# Designing a minibinder for a Bradyrhizobium MaoC/PaaZ domain protein

The target is a MaoC/PaaZ C-terminal domain-containing protein from Bradyrhizobium.

Target sequence: MFHKTYSPITRHRLALYCAGSGHQNPVHVDSDFAKAAGYDDVFVHGMLVMAYLGRALTDVLRPNALRTYGVRFVARTQVHATITCEGLVEEANADGIRLKLLAKDEFGDVKLIGSATISSDGLLGDRRSR

Starting binder: EIVEIEVDLSSGDRVRLRFVFEDGEATLTLTFPPDVDASRTFRDDAMARIHRALSRAVSPEARALI

Folding the sequences together gives this model.
Amino acid sequence: MFHKTYSPITRHRLALYCAGSGHQNPVHVDSDFAKAAGYDDVFVHGMLVMAYLGRALTDVLRPNALRTYGVRFVARTQVHATITCEGLVEEANADGIRLKLLAKDEFGDVKLIGSATISSDGLLGDRRSR
Amino acid sequence: EIVEIEVDLSSGDRVRLRFVFEDGEATLTLTFPPDVDASRTFRDDAMARIHRALSRAVSPEARALI
């Protein structure tokens, strides 16, 4: 029901997210630190990828439609990754809609597996409430 | 390291967040003014505020993994 690809996640974007979050983990911004810790390079915050998936999801929803949103972090996201966010309807009835969500990189490697529940009239383009 | 995050917005003016770590979990509840659409809190800027709140609730070692 949605499929959105974002621009590569730059080192500048990681620095902005660190500043905005107030969480100053050097592994995301200092490549020397990341390498000393055993990683190839800095990598993206899991919650930043969750933010991208959340944006793609909420862009197709009416206000206040989202009831629950959850993700499992299944792999680290490399700097400069091109993230594609996808959502599919798993179940829909009069009580609500349940979605399966994925975030994956340009190689098809899954980074997040997610789920959401929304109100039954919560999708944009629903004819019920206009 | 955080393994899973679940967010419950069913209460309308509250966002309940459950963070699952390899060795435990933590819960945060955020209350929004009535005129704020809580579902939009999962965009880039708002997620940073949630991440900041989480960082205050977890150990410094766990923060390094987020």
């Amino acid at each position: 029901m949605f499929h959105k690809t974002y621009s590569p996640i730059t080192r500048h974007r990681l620095a902005l997210y660190c500043a905005g979050s107030g969480h100053q983990n050097p592994v995301h911004v200092d490549s020397d630190f990341a390498k000393a810790a055993g990683y190839d390079d800095v990598f993206v915050h899991g919650m930043l990828v969750m933010a991208y998936l959340g944006r793609a999801l909420t862009d197709v929803l009416r206000p206040n439609a989202l009831r629950t949103y959850g993700v499992r972090f299944v792999a680290r996201t490399q700097v400069h990754a091109t993230i594609t966010c996808e959502g599919l309807v798993e179940e829909a009835n009069a009580d609500g809609i349940r979605l399966k969500l994925l975030a994956k990189d340009e190689f098809g490697d899954v980074k997040l597996i997610g789920s959401a529940t929304i109100s039954s009239d919560g999708l944009l383009g629903d004819r019920r409430s206009r | 390291e955080i393994v899973e995050i679940e967010v419950d917005l069913s209460s309308g003016d509250r966002v309940r967040l459950r963070f699952v770590f390899e060795d435990g979990e933590a819960t945060l509840t955020l209350t929004f003014p009535p005129d704020v659409d809580a579902s939009r809190t999962f965009r880039d800027d708002a997620m940073a505020r949630i991440h900041r709140a989480l960082s205050r609730a977890v150990s410094p070692e766990a923060r390094a993994l987020i």

All structures and binding effects here are computed predictions that only experiments could confirm.

## D8E and S39Y

What comes of lengthening the binder's Asp8, in strand 1, and giving Ser39, in helix 1, an aromatic ring?

Result: The pair is predicted to be harmful. Neither the starting design nor this candidate docks reliably, so contacts offer no explanation.

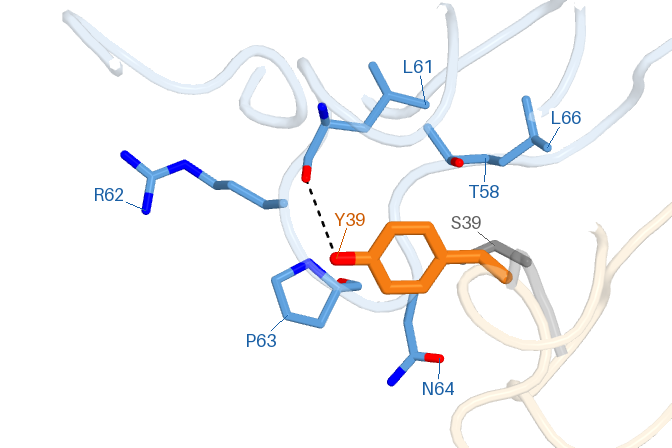
S39Y near target Thr58, Asn64 and Leu66, with the old side chain gray, the new one orange and target residues blue. Here and below, any dashes link polar atoms that lie close in one sampled model; the text follows the consensus of the predictions, so the two can differ.

## L9M and R43P

How does the binder fare with methionine in strand 1 and proline replacing a loop arginine?

Result: These mutations are predicted to be harmful. Proline removes a charge and restricts the backbone, but with both placements uncertain, the cause is unclear.

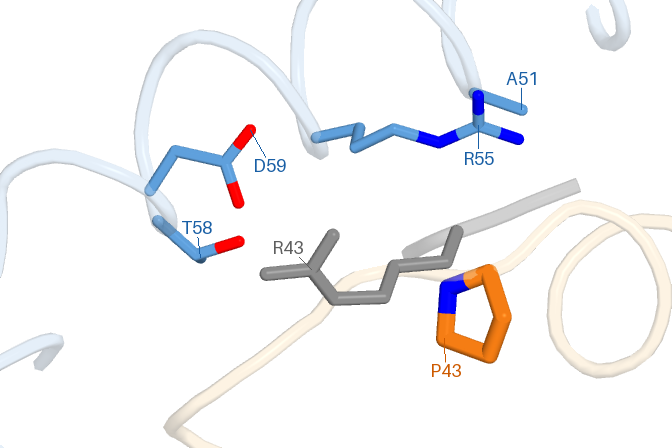
R43P near target Arg55, Thr58 and Asp59.

## E4R and I50D

What if the binder reverses a charge in strand 1 and trades a hydrophobic residue in helix 2 for an acid?

Result: The combination is predicted to be harmless, though no gain. Docking stays unresolved, so this says little about what either position needs.

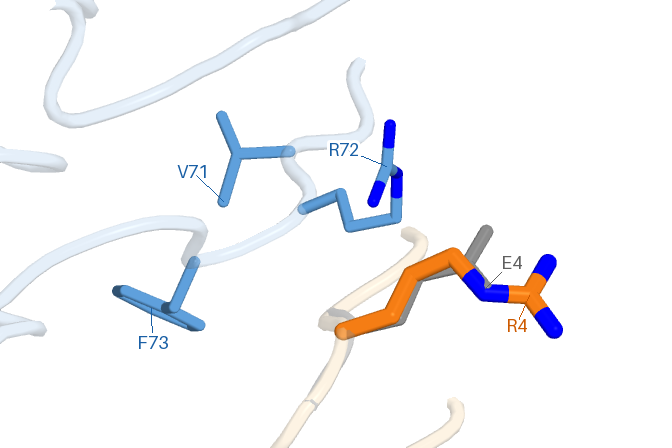
E4R near target Val71, Arg72 and Phe73.

## V7I and R63Y

Does it matter if binder Val7 grows slightly and Arg63, in helix 3, becomes aromatic?

Result: The predicted effect is neutral. The binder has no dependable position on the target with or without these mutations.

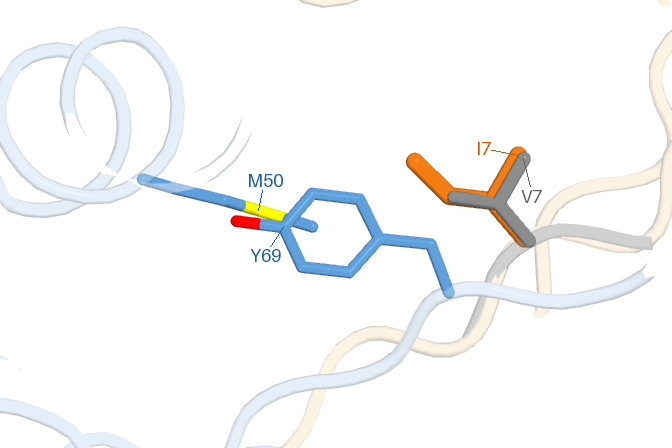
V7I near target Met50 and Tyr69.

## V7D and I66K

What happens when charges replace the binder's hydrophobic Val7 and terminal Ile66?

Result: This candidate is predicted to be harmful. Losing hydrophobic side chains could cost packing, but the docking is too uncertain to tell.

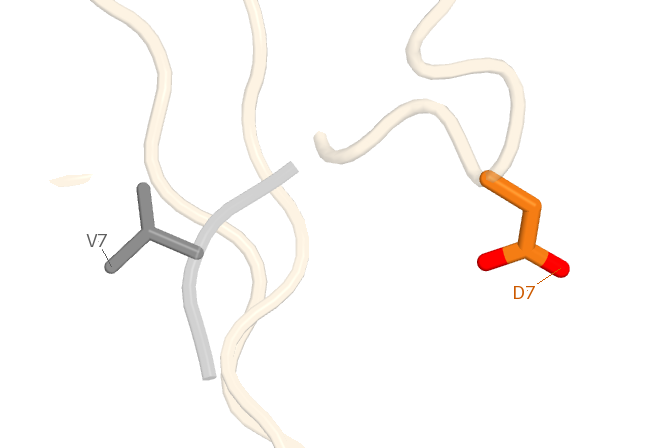
V7D, with the old binder laid onto the new pose and no target residue close enough to draw.

## M47K and A64S

How do a lysine in the binder's helix 2 and a serine in helix 3 affect it?

Result: Together they are predicted to be harmful. Both add polarity, but there are no trustworthy contacts to compare, and the starting design remains the baseline.

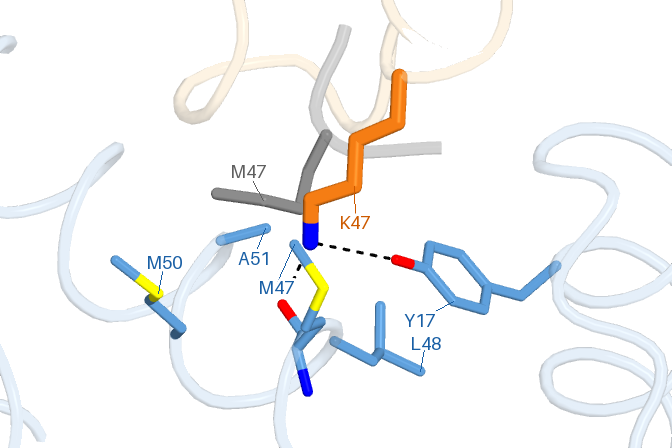
M47K near target Tyr17, Met47, Met50 and Ala51.

## S11G and L65G

What follows from removing the binder's side chains at loop residue Ser11 and at Leu65 in helix 3?

Result: The pair is predicted to be helpful and becomes the baseline. The binder now has a defined placement, yet neither glycine keeps contact with the target. Any benefit is presumably indirect, perhaps through backbone freedom.

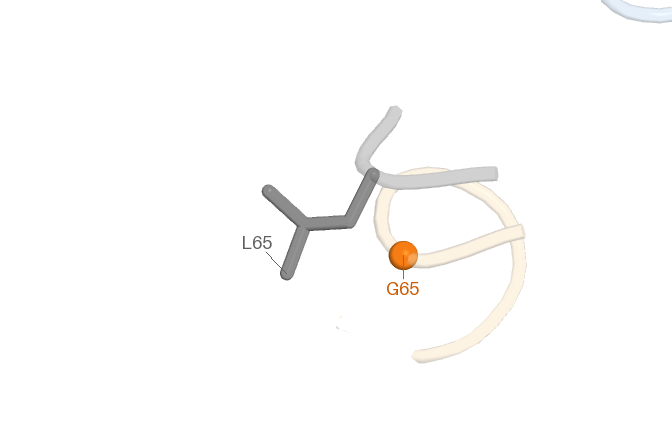
L65G, with no target residue close enough to draw.

## T27S and I66F

What if binder Thr27, in strand 3, loses a methyl group while Ile66 becomes aromatic?

Result: The prediction is that these mutations are harmful. In the baseline, Thr27 has no lasting target contact and Ile66 only grazes target His23. The candidate no longer docks reliably, which such sparse contacts do not explain.

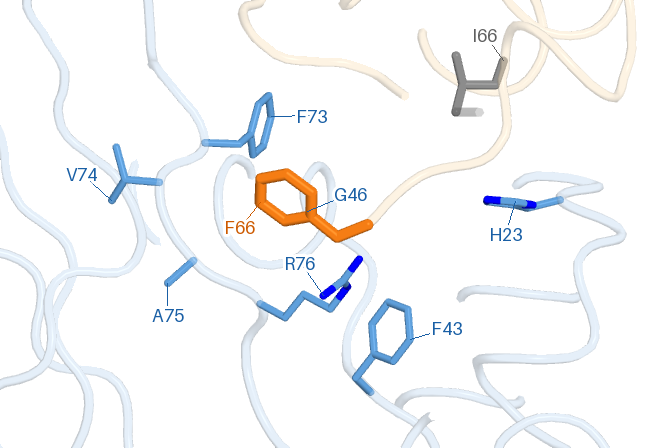
I66F, with the variant laid onto the earlier design's pose, near target His23, Gly46 and Phe73.

## H51F and R52N

How does the binder's helix 2 respond to phenylalanine for His51 and asparagine for Arg52?

Result: This pairing is predicted to be harmful. His51 hydrogen-bonds to target Tyr17 and nestles against Tyr17, Ser21, His23 and Met47. Arg52 rests on target Ser21, and their backbones share a hydrogen bond. The candidate's placement becomes uncertain, possibly because phenylalanine keeps a ring but lacks histidine's hydrogen-bonding nitrogens, though the shorter asparagine may also matter.

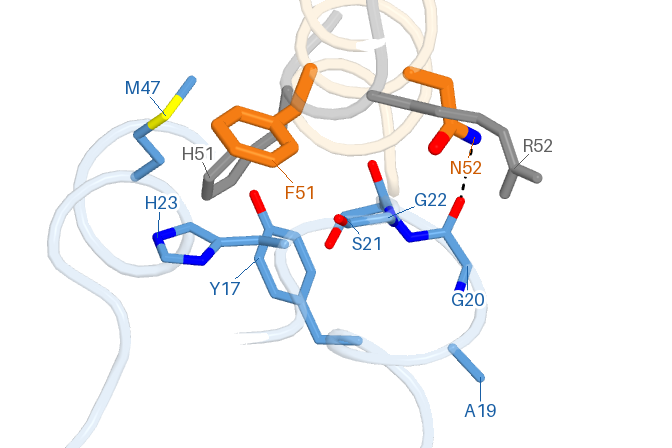
H51F and R52N near target Tyr17, Ser21, His23 and Met47.

## M47D and H51L

What about an acid at binder position 47 and leucine at 51, both in helix 2?

Result: The predicted effect is very harmful. Binder Met47 lies against target Met47, Met50 and Ala51, a nonpolar patch where burying aspartate would probably be costly. Leucine also cannot make His51's hydrogen bond to target Tyr17. Reliable docking is lost, and either mutation could contribute.

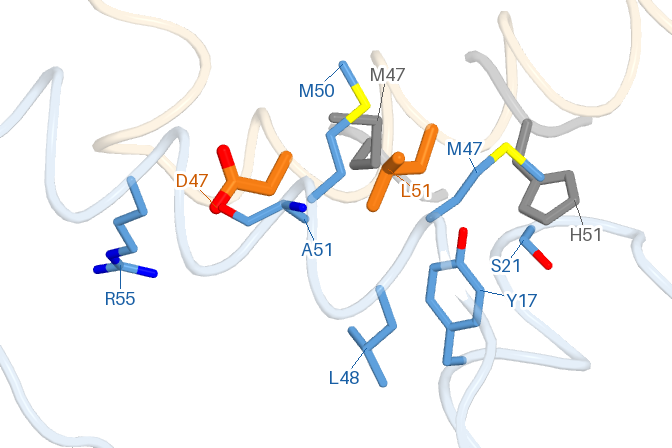
H51L and M47D near target Tyr17, Ser21, Met47, Met50 and Ala51.

## E4D and I5L

How do two conservative swaps in the binder's strand 1 fare?

Result: They are predicted to be harmful. Glu4 leans on target Arg72, while Ile5 touches target Met47, Met50 and Phe73 and forms a backbone hydrogen bond with Val71. The candidate has no settled placement. Aspartate's shorter reach or leucine's weaker preference for strands may unsettle this pairing.

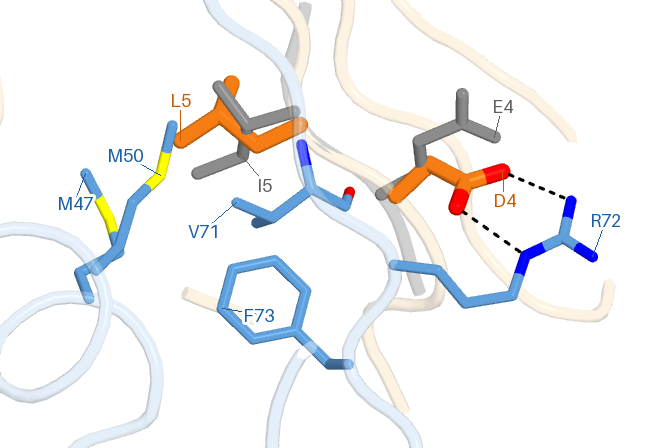
I5L and E4D near target Met47, Met50, Val71, Arg72 and Phe73.

## A53R and I66F

What does the binder's terminal phenylalanine do alongside an arginine in helix 2?

Result: This combination is predicted to be helpful, and both mutations enter the baseline. Position 53 has no persistent target contact before or after, and position 66 loses its faint touch on target His23, so contacts leave the gain unexplained. I66F fared differently with T27S, suggesting that the accompanying mutation matters.

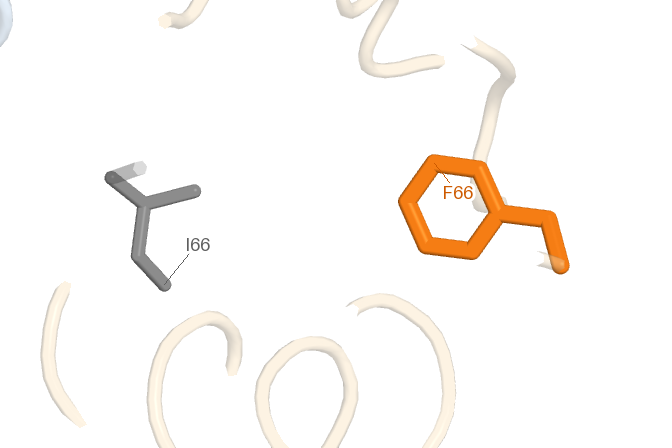
I66F, with the old binder laid onto the new pose and no target residue close enough to draw.

## E1M and I50W

What if the binder starts with methionine and carries a bulky tryptophan in helix 2?

Result: The pair is predicted to be very helpful and is carried forward. Position 1 stays free of the target, and Trp50, like Ile50, only brushes target Met47.

The binder shifts, however. Its Ile2, Val3 and Glu4 let go of target Phe73 and Arg72, and strand 3 takes over. Glu25 forms a salt bridge with target Arg72, Thr27 rests against that arginine, and Ala26 makes a backbone hydrogen bond with Phe73. This exchange of strands plausibly underlies the gain, though neither mutation can be credited alone.

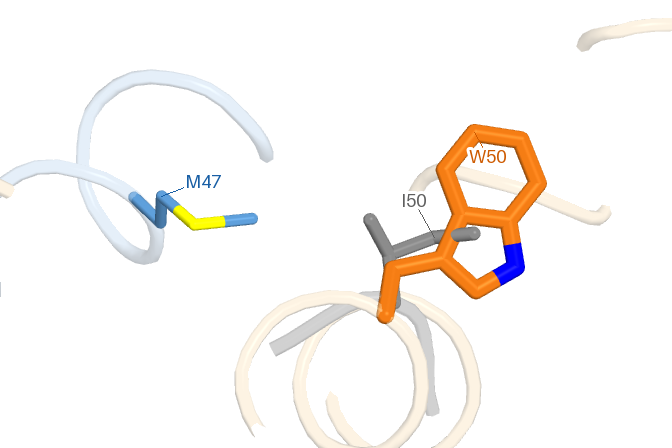
I50W near target Met47.

## L9M and T27S

How does this baseline take methionine in strand 1 together with serine in strand 3?

Result: The candidate is predicted to be very harmful. Unlike Leu9, binder Met9 reaches target Leu66 and Arg67, bonding to the latter's backbone, but Ser27 loses Thr27's contact with Arg72.

The binder shifts again, with Ile2 and Val3 returning to target Phe73 and Ile5 to Met47. Lost are Glu25's salt bridge, Ala26's backbone bond and Leu28's contact with target Met47. The target appears better served by strand 3, even when strand 1 offers new contacts.

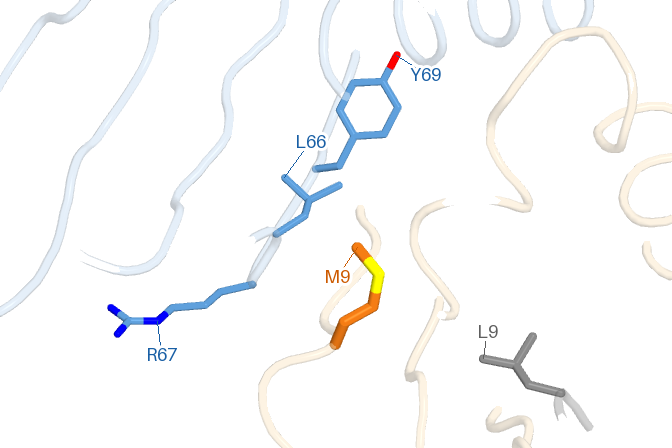
L9M, with the old binder laid onto the new pose, near target Leu66, Arg67 and Tyr69.

## T27S and A46E

What happens when the same serine comes with a glutamate in the binder's helix 2?

Result: These mutations are predicted to be harmless, and the baseline stands. Ser27 keeps the contact with target Arg72, and position 46 stays out of the interface. Threonine's methyl group thus seems dispensable here, which points toward L9M, alone or combined with T27S, as the previous candidate's problem.

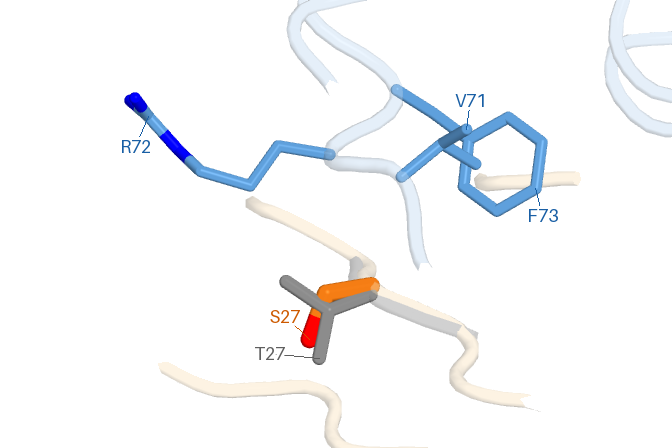
T27S near target Val71, Arg72 and Phe73.

## L30F and G65A

What comes of enlarging binder Leu30 in strand 3 and adding a methyl group at position 65 in helix 3?

Result: Both join the baseline, as the pair is predicted to be helpful. Phe30 keeps leucine's contact with target Met50 and its backbone hydrogen bond to Tyr69. Ala65, like glycine, just skims target Phe73. Elsewhere, binder Met47 gains contact with target Met50, while binder Phe32 loses its packing against Arg67. The ring may fit the methionine better, or alanine may steady the helix.

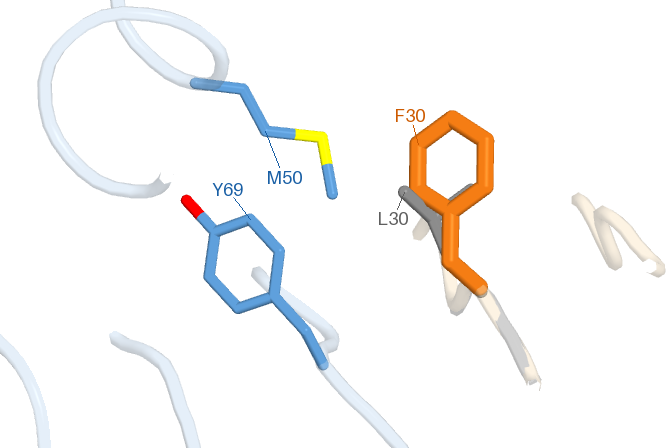
L30F near target Met50 and Tyr69.

## E25H and D35Q

Does replacing two binder acids, in strand 3 and the following loop, make a difference?

Result: The change is predicted to be harmless but is not kept. In this baseline Glu25 only grazes target Arg72, as does His25, so the earlier salt bridge appears nonessential. Position 35 stays marginal to target Asn64, and a new contact between binder Pro34 and target Arg67 brings no clear benefit.

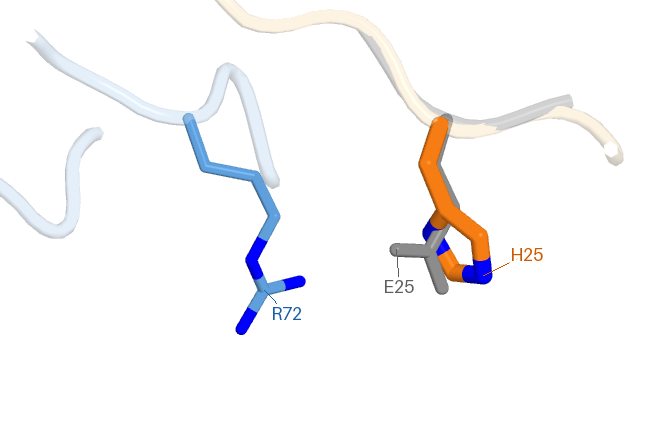
E25H near target Arg72.

## D35H and R63N

What about histidine at binder loop position 35 and a shorter polar residue at 63 in helix 3?

Result: The effect is predicted to be neutral, leaving the baseline unchanged. His35 brushes target Asn64 as aspartate does. Asn63 hydrogen-bonds to target His23 where Arg63 bonds to Gln24, apparently an even trade.

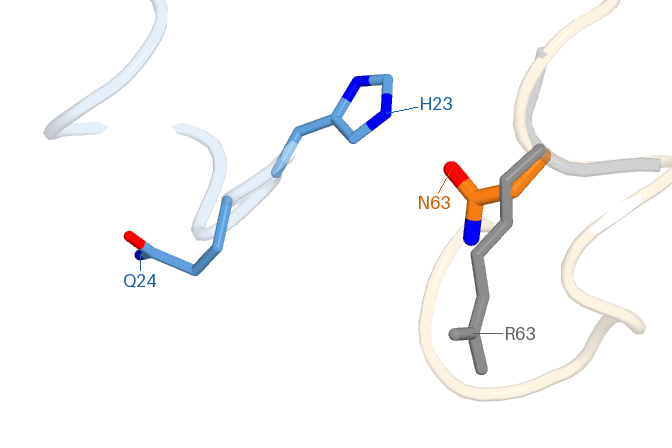
R63N near target His23 and Gln24.

## The final design

The best design carries E1M, S11G, L30F, I50W, A53R, L65A and I66F. It is predicted to be a large improvement on the start, with a confidently modelled interface.

Final binder: MIVEIEVDLSGGDRVRLRFVFEDGEATLTFTFPPDVDASRTFRDDAMARWHRRLSRAVSPEARAAF

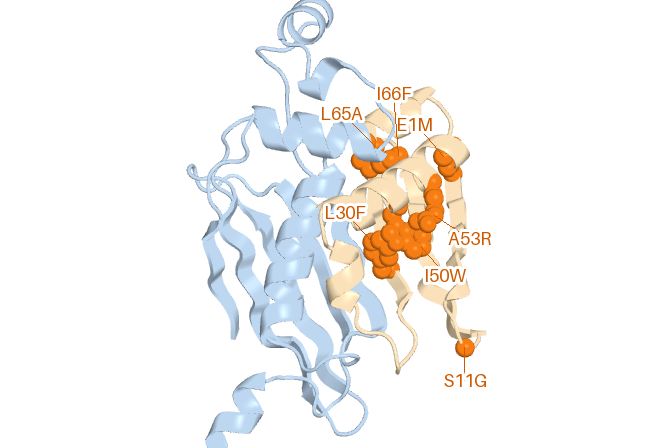
The final complex, with the target pale blue, the binder pale orange and side chains that differ from the start as orange spheres.

## What does this target want from a binder?

The predictions favor a strand running along target residues 67 to 73. Binder Ala26, Leu28, Phe30 and Phe32 form backbone hydrogen bonds with target Phe73, Val71, Tyr69 and Arg67, respectively. Hydrophobic side chains suit this strand: Leu28 covers target Met47, Met50 and Phe73, Phe30 meets Met50, and Phe32 meets Leu66. Position 27 accepts threonine or serine against target Arg72.

The models also favor nonpolar cover for the target's helices. Binder Phe42 contacts target Ala51, Gly54 and Thr58, along with Leu66 and Tyr69, while binder Met47 lies against target Tyr17, Met47, Met50 and Ala51. The small Ala48 fits beside target Gly20 and Ser21. In the final model, binder Phe66 also reaches target Met47 and Phe73 and bonds to the backbone of Gly46 and Met47.

Polar partners complete the interface: a hydrogen-bonding ring at binder position 51 for target Tyr17, and an acid at 44, never varied, for target Arg13 and Arg55. Binder positions 25, 35, 46 and 63 appear to tolerate the polar substitutions tried.

Since every mutation came paired, the cautions are inferences. The predictions disfavor a charge at binder position 47, a purely hydrophobic replacement for His51, and changes that draw strand 1 back into strand 3's place.